# Designing a minibinder against a CarD family regulator

A methionine on a β-strand marks this site, offering a binder both a greasy side chain and a backbone to pair with. The target was a CarD family transcriptional regulator from Bacillaceae, and the binder an 82-residue miniprotein.

Target sequence: MFEVGDKIFYPMYGAGIVEAIEEKEILGETQLYYILNMPFRDIQVMIPKGKTENLKIREVSDASTMDQVLTSFNEEVEVEEPSANRNQRYRDNMNKLKTGDIHNHVEVIRELVALNKKRPLGTDDKKLLENAQQFLISEIVLTKDVELDQATVILKEAIKH

Starting binder: SSFYYDRFGLDEENVRLLAALLGISEEEVRRLTISELALALARFARESGQVNVTFEFQSADDDDDPSVKIVIDGDAIHITFR

In silico complex, binder last:
């Protein structure tokens, strides 16, 4: 259960803030909705109060967890030969992002950055990497209470080792 | 940060289509806020048994608001203003 002002992560959309809890009427039924402000995407989201668990919405990571996540980019990454099935690799990475788990976001970023060093990523993998980075950047902003440009630099520096 | 609830100018073709889709008058469509429009579209999608529906609208008569995109994704309603 979330309150107004809570900092949350919405899988596949990024970090945001519970701006309001409002009563809305649909088909003669009245329900409470969370109104989420996703400031980094210029998106507003309305979600029925009882559906946040089904959507896997969570609070953003605390600062200690975020620091651990950022430090994990220093670990050596062994990039196995690209899967013989590029479609399977794409699906596995997409499924990792769909979990909303911050450690899975790191795994996707680490793998795709390492592959990109060996040869240019295809269009789908480029977009996956961009999305994974934006999800993590948005979470850094809210966890560390920094500006978007600062969060972007923090992530870029972490990825460089 | 509450700009998503402002009125949005729709071109006449979209007004006509939305009126037919939602079963309300064109005048009623013109009076909807973006939030009210999104809720009405969510109702339509639910009644139609659709889980994922995207509506995208252009403002041909108002270049200051070139588009709004409303995505109904299960129980969630996403409003993007471009």
């Amino acid at each position: 259960m979330f309150e107004v002002g809570d900092k949350i992560f919405y899988p596949m959309y990024g970090a945001g803030i519970v701006e309001a809890i409002e009563e809305k009427e649909i088909l003669g039924e009245t329900q409470l909705y969370y109104i989420l402000n996703m400031p980094f995407r210029d998106i507003q989201v309305m979600i029925p109060k009882g559906k946040t668990e089904n959507l896997k919405i969570r609070e953003v990571s605390d600062a200690s967890t975020m620091d651990q996540v950022l430090t994990s980019f220093n670990e050596e990454v062994e990039v196995e030969e690209p899967s013989a099935n590029r479609n399977q690799r794409y699906r596995d990475n997409m499924n990792k992002l769909k979990t909303g788990d911050i450690h899975n976001h790191v795994e996707v970023i680490r793998e795709l950055v390492a592959l990109n060093k060996k040869r240019p990523l295809g269009t789908d993998d480029k977009k996956l990497l961009e999305n994974a980075q934006q999800f993590l950047i948005s979470e850094i902003v809210l966890t560390k209470d920094v500006e978007l440009d600062q969060a972007t630099v923090i992530l870029k520096e972490a990825i460089k080792h | 940060s509450s700009f998503y609830y402002d009125r949005f100018g729709l071109d006449e073709e979209n007004v006509r289509l939305l009126a037919a889709l939602l079963g309300i008058s064109e005048e009623e469509v013109r009076r909807l806020t973006i939030s009210e429009l999104a809720l009405a579209l969510a109702r339509f999608a639910r009644e139609s048994g659709q889980v994922n529906v995207t509506f995208e609208f252009q403002s041909a008569d108002d270049d200051d608001d070139p588009s709004v995109k409303i995505v109904i994704d299960g129980d969630a309603i996403h409003i993007t203003f471009r």

Initially, the binder's third strand (Ile77 to Ile79) paired with target Met46 and Gln44, while its third helix lay against target Lys24, Ile26, Leu27 and Met46. All structures and outcomes here were computed, not measured, and experiments might show different effects. Each variant was built on, and compared with, the best design so far, called the working design.

## 1. H78Y

H78Y was predicted to be strongly deleterious. Binder His78, on strand 3, had hydrogen-bonded to target Tyr10 and nestled against Tyr10, Tyr13, Ile43 and Val45. With tyrosine, no reliable binding mode emerged, perhaps because the longer ring did not fit.

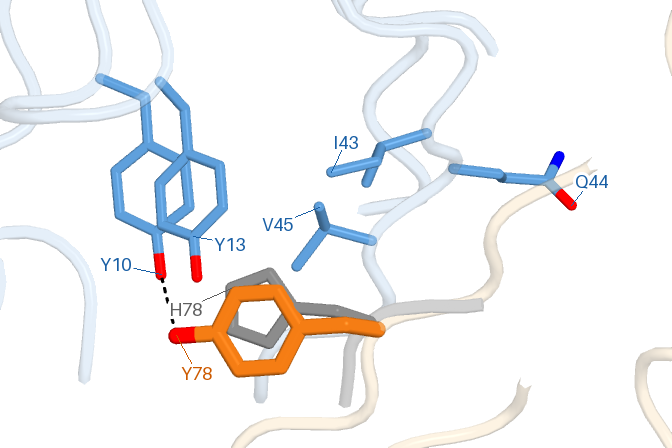
H78Y beside target Tyr10, Tyr13, Ile43 and Val45, with the old side chain gray, the new one orange and target residues blue. These views use one predicted model apiece and draw its polar contacts as dashes; the text goes by what most predictions agree on, which may be fewer bonds.

## 2. Y5G, A76V and I77T

Together, Y5G, A76V and I77T were predicted to be deleterious, and the binder's placement became uncertain. Its loop residue Tyr5 had grazed target Glu22, Ala76 had sat loosely near target Tyr10 and Leu55, and Ile77 had paired with and covered target Met46. Threonine made that cover more polar, but no edit was isolated.

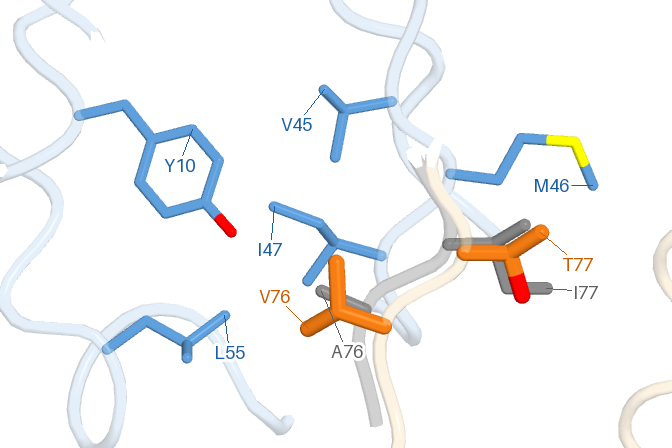
A76V and I77T near target Tyr10, Met46 and Leu55.

## 3. L39K and I79V

The prediction for L39K with I79V was strongly deleterious. Binder Leu39, on helix 3, had rested on target Lys24, Ile26 and Met46, while Ile79 paired with target Gln44. No convincing complex remained, possibly because lysine brought charge into a greasy patch beside another lysine.

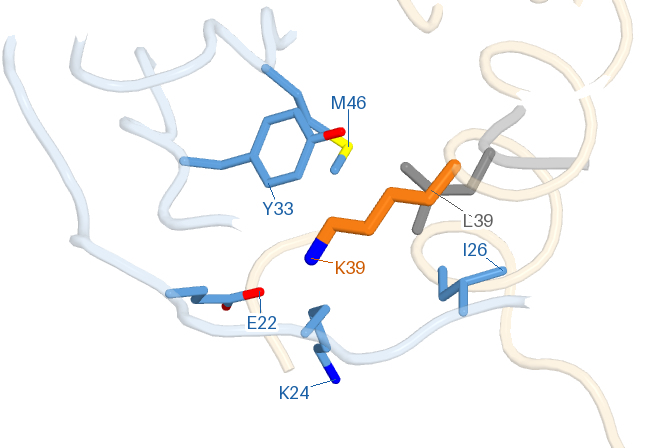
L39K among target Lys24, Ile26, Tyr33 and Met46.

## 4. R43V, E47R and I79V

R43V, E47R and I79V were jointly predicted to be beneficial and entered the working design. On helix 3, binder position 43 went from touching target Ile26 and Leu27 to touching Leu27 and Glu29. Binder Glu47 had merely leaned on target Leu27, whereas arginine hydrogen-bonded to its backbone and formed a salt bridge with Glu29.

Binder Val79 kept the backbone bond to target Gln44, and binder Glu36 and Ala40 gained contacts. Charge pairing plausibly helped, though credit was shared. The presence of I79V here pointed to L39K as the problem in variant 3.

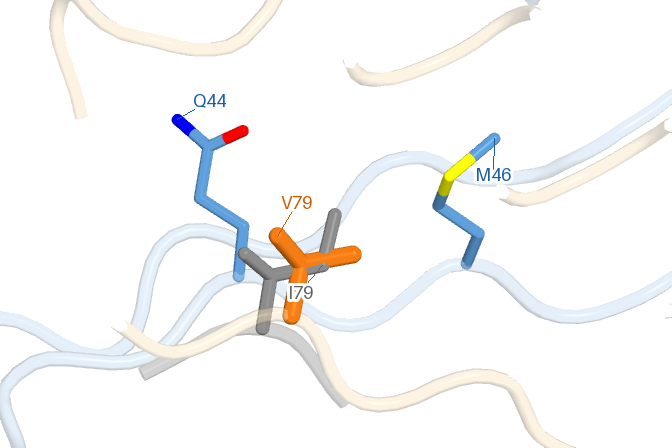
I79V beside target Gln44 and Met46.

## 5. I24V, A38K and V43F

The combination of I24V, A38K and V43F was predicted to be highly deleterious, leaving no dependable pose. Binder Ile24, in a loop, and Ala38, on helix 3, had only brushed target Leu27 and Met46 respectively, while Val43 lay against target Leu27 and Glu29. Either the lysine or the phenylalanine may have crowded the helix face.

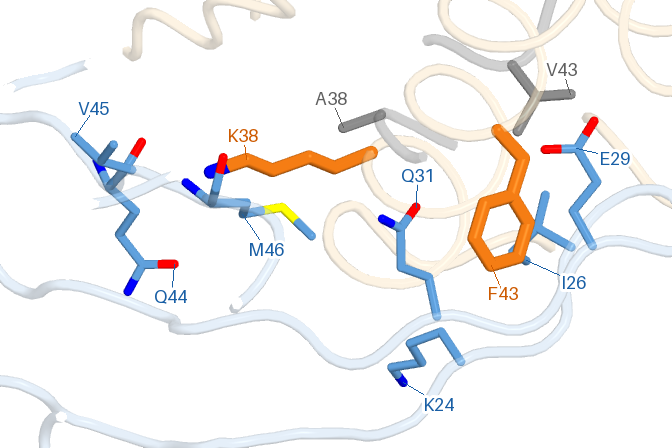
V43F and A38K, laid onto the earlier design's pose, near target Ile26, Glu29 and Met46.

## 6. R46I

On its own, R46I was predicted to be strongly deleterious. Binder Arg46, on helix 3, had formed a salt bridge with target Glu29, and isoleucine found no lasting partner. Binder Glu36 and Ala40 also lost their contacts. Gains elsewhere, including a salt bridge from binder Asp75 to target Lys51, did not compensate, suggesting that this arginine anchored the helix.

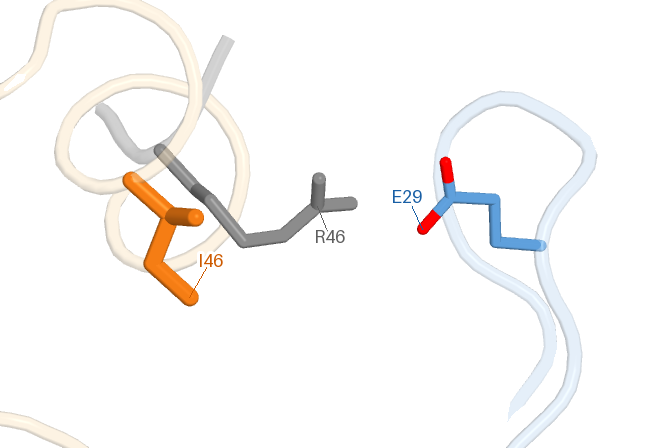
R46I beside target Glu29.

## 7. S1T, Y4D and L39D

S1T, Y4D and L39D were predicted to be severely deleterious as a set. In the binder's first loop, Ser1 had made a backbone hydrogen bond with target Gln44, and Tyr4 had touched target Ile35. Binder Leu39 had contacted target Lys24, Ile26, Tyr33 and Met46. The variant could not be placed with confidence, plausibly because two hydrophobic contacts became acidic.

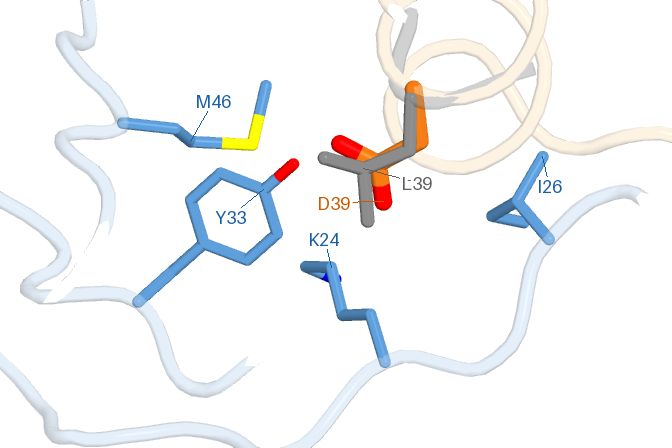
L39D among target Lys24, Ile26, Tyr33 and Met46.

## 8. R47K and D75N

Pairing R47K with D75N was predicted to be deleterious. Binder Lys47 kept the salt bridge to target Glu29 but lost arginine's hydrogen bond to the Leu27 backbone. In a binder loop, Asn75 still touched target Leu55 but no longer Lys51. Either loss could have mattered, and a new contact between binder Phe3 and target Ile43 did not offset them.

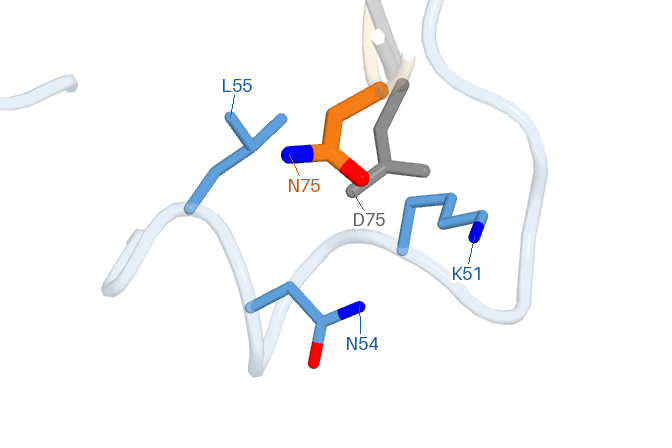
D75N near target Lys51, Asn54 and Leu55.

## 9. L22H, A76V and I77V

A strongly deleterious effect was predicted for L22H, A76V and I77V, with no credible docking. Binder Leu22, on helix 1, had touched target Leu27, and Ile77 had covered target Met46. Binder Ala76 had lightly met target Tyr10, Val45, Met46, Ile47 and Leu55. Added polarity at 22 or bulk at 76 could have been responsible.

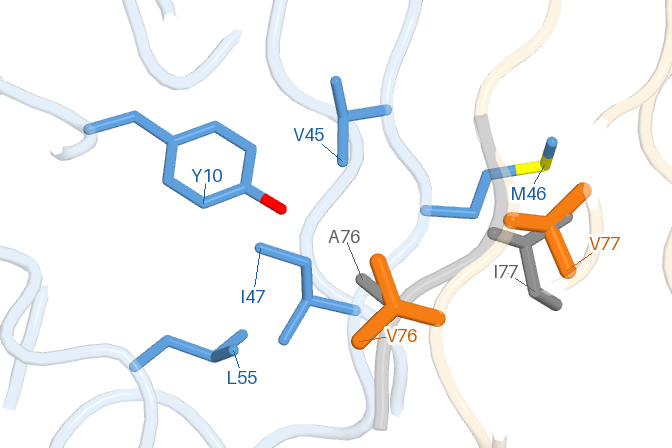
A76V and I77V near target Tyr10, Val45, Met46 and Ile47.

## 10. Y4N, L39Y and A40L

Y4N, L39Y and A40L were predicted to be very deleterious in combination. Binder Asn4 lost the contact with target Ile35, Tyr39 kept leucine's partners, and position 40 moved from target Leu27 to Ile26. Although binder Ser35 gained a hydrogen bond to target Lys24, Arg46 lost its salt bridge and Arg47 its backbone bond. The larger side chains may have levered helix 3 away.

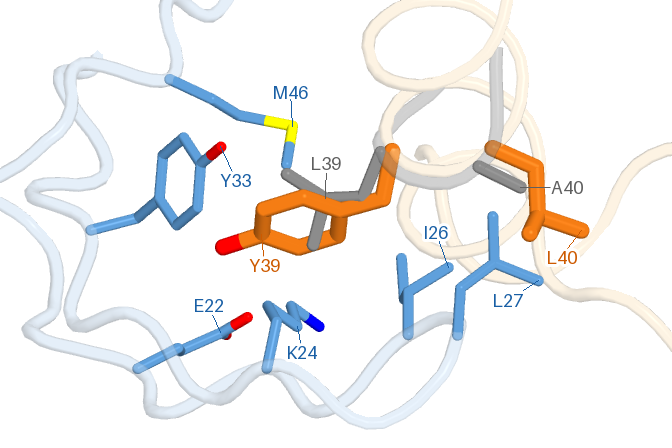
L39Y and A40L near target Lys24, Ile26, Leu27 and Met46.

## 11. I24S and A76Q

I24S plus A76Q was predicted to be strongly deleterious, and no trustworthy pose was found. Both binder positions had made only glancing contacts, Ile24 with target Leu27 and Ala76 around target Tyr10 and Val45. Like valine, glutamine may have been too large at 76, though neither was tested alone.

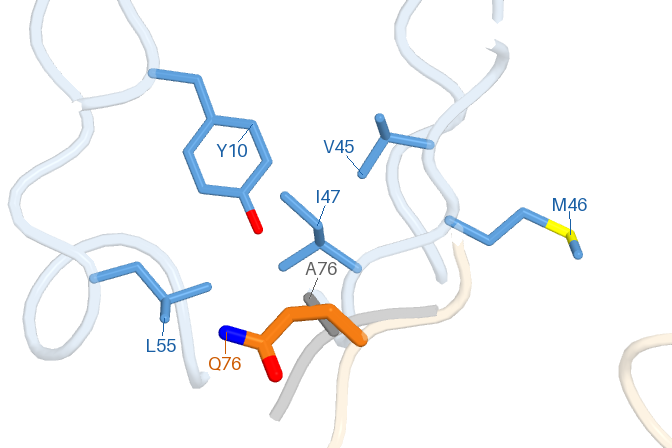
A76Q near target Tyr10, Val45, Ile47 and Leu55.

## 12. I77V and T80R

I77V with T80R was predicted to be beneficial, and both edits joined the working design. On strand 3, binder Val77 preserved the backbone bond and packing with target Met46, and Arg80 touched target Ile43 as threonine had. Binder Val43 gained contact with target Ile26, but such small changes did not clearly explain the gain. Valine's acceptance at 77 shifted suspicion in variant 9 toward L22H or A76V.

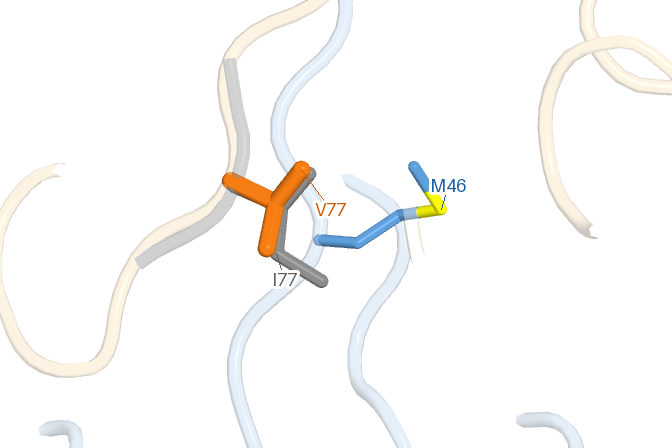
I77V beside target Met46.

## 13. Y4I

The single edit Y4I was predicted to be beneficial and was carried forward. In the current working design, binder Tyr4 had touched target Glu19, Ile35 and Gln44 and made a backbone hydrogen bond with Gln44. Isoleucine kept only the packing against Gln44, so the contacts did not account for the improvement.

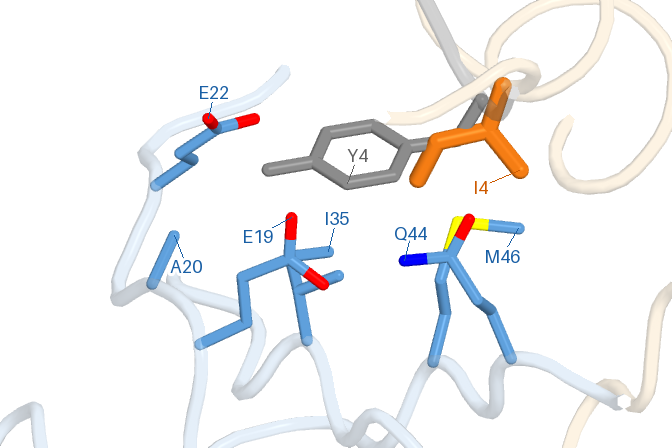
Y4I near target Glu19, Ile35 and Gln44.

## 14. V43G and V77L

For V43G and V77L, the predicted effect was strongly deleterious, with no well-defined complex. Binder Val43 had covered target Ile26 and Leu27, and Val77 had paired with target Met46. Glycine removed packing and tends to weaken helices, while leucine favors strands less than valine does. Either might have been enough.

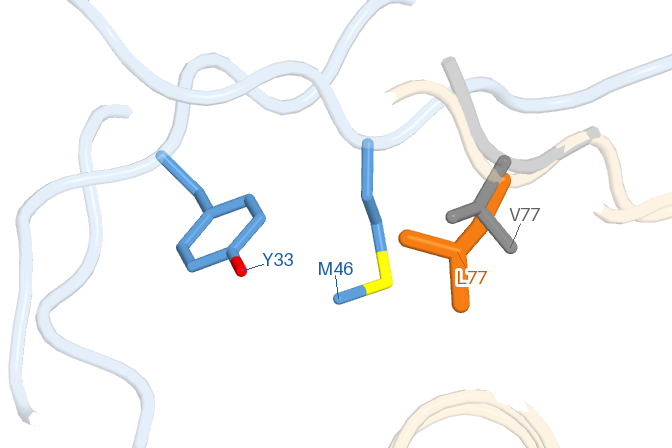
V77L near target Tyr33 and Met46.

## 15. D75S and R80F

D75S and R80F together were predicted to be highly deleterious. Binder Ser75 still touched target Lys51 but lacked a complementary charge. Binder Phe80 stayed on target Ile43 but lost the hydrogen bond that Arg80 had been making to the backbone of target Arg41. The binder shifted, and its Tyr5 left target Glu22, suggesting that these flanking polar residues had helped position the strand.

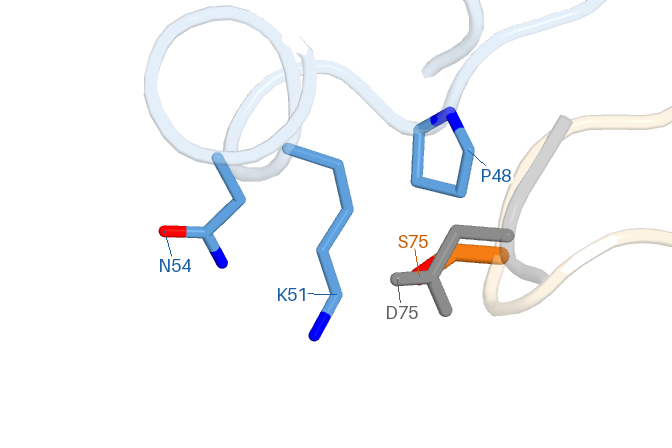
D75S near target Pro48, Lys51 and Asn54.

## 16. F3Y, S35L and A40D

The trio F3Y, S35L and A40D was predicted to be strongly deleterious. Binder loop residue Tyr3 lost phenylalanine's contact with target Gln44. On helix 3, Leu35 reached beyond target Met46 to Glu22 and Ile35, and Asp40 traded target Leu27 for a salt bridge with Lys24. The pose moved, and binder Ser2, Ile4 and Tyr5 lost contacts, apparently outweighing the new ones.

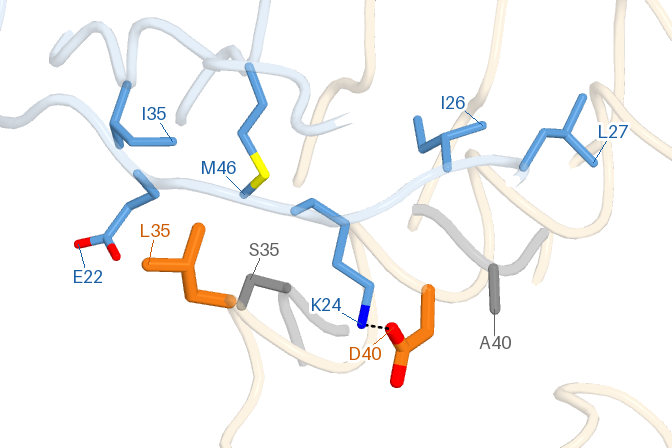
S35L and A40D near target Glu22, Lys24, Leu27 and Met46.

## 17. V43I and H78A

Combined, V43I and H78A were predicted to be deleterious. Binder Ile43 kept target Ile26 and Leu27 and added Glu29. Binder Ala78 retained only target Tyr13, losing the Tyr10 hydrogen bond and most of histidine's packing. That loss was the likelier cause, even though binder Ala76 gained contacts with target Tyr10 and Leu55.

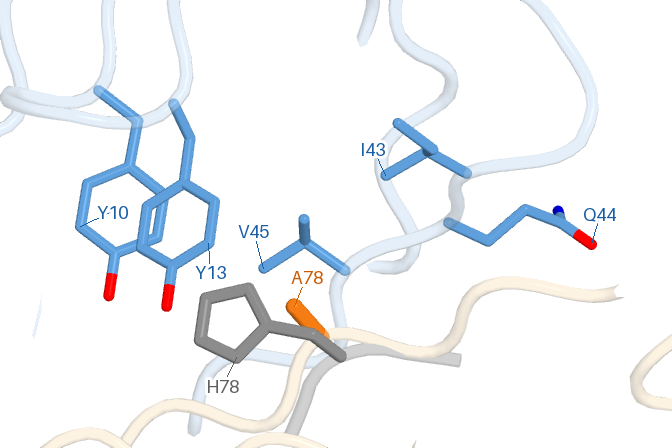
H78A beside target Tyr10, Tyr13, Ile43 and Val45.

## 18. Y5R and V79I

Y5R alongside V79I was predicted to be deleterious. Binder Tyr5 had hydrogen-bonded to and rested on target Glu22, but arginine made no persistent contact despite its complementary charge. Binder Ile79 kept the backbone bond to target Gln44 and added packing on Met46, so losing the tyrosine seemed the more probable explanation.

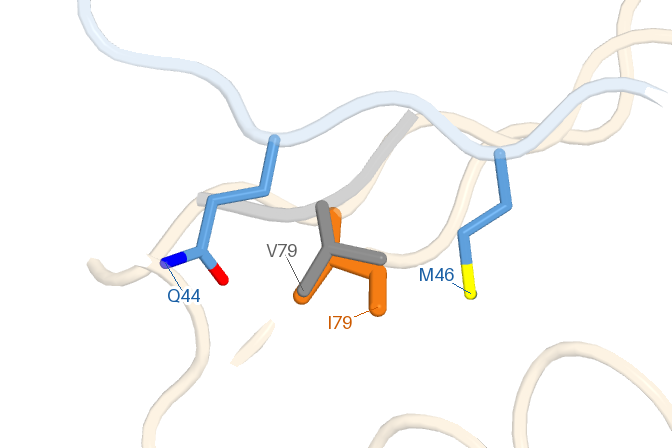
V79I beside target Gln44 and Met46.

## What this target wants from a binder

Variant 13 was the best overall, carrying Y4I, R43V, E47R, I77V, I79V and T80R. It was predicted to bind far better than the start, with a confidently modelled interface.

Final binder: SSFIYDRFGLDEENVRLLAALLGISEEEVRRLTISELALALAVFARRSGQVNVTFEFQSADDDDDPSVKIVIDGDAVHVRFR

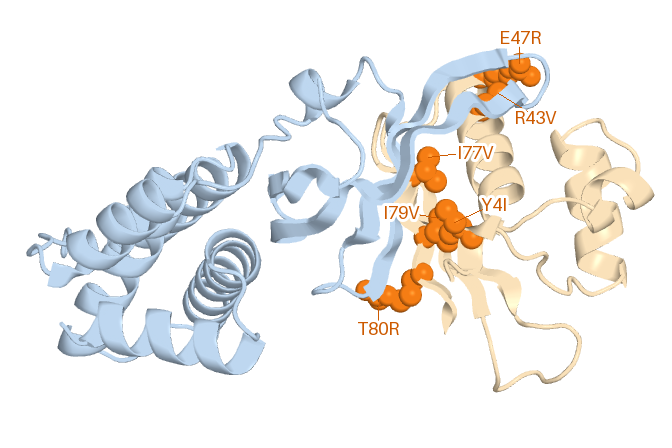
The final complex, with the target pale blue, the binder pale orange and side chains changed from the start as orange spheres.

The predictions favored a binder strand with β-branched, nonpolar residues at 77 and 79, paired with target Met46 and Gln44. Between them, binder His78 suited the pocket at target Tyr10. Binder Asp75 and Arg80 flanked the pairing, near target Lys51 and the Arg41 backbone.

On helix 3, they favored leucine at 39, alanine at 40 and valine at 43 over the target patch of Ile26, Leu27 and Met46, with binder arginines at 46 and 47 facing target Glu29. In the binder's first loop, Ile4 suited target Gln44 and Tyr5 suited target Glu22.

The clearest things to avoid, each tested alone, were tyrosine at binder position 78 and loss of binder Arg46 to isoleucine. Combined edits also argued against charge at 39 and extra bulk at 35, 38, 40 or 76.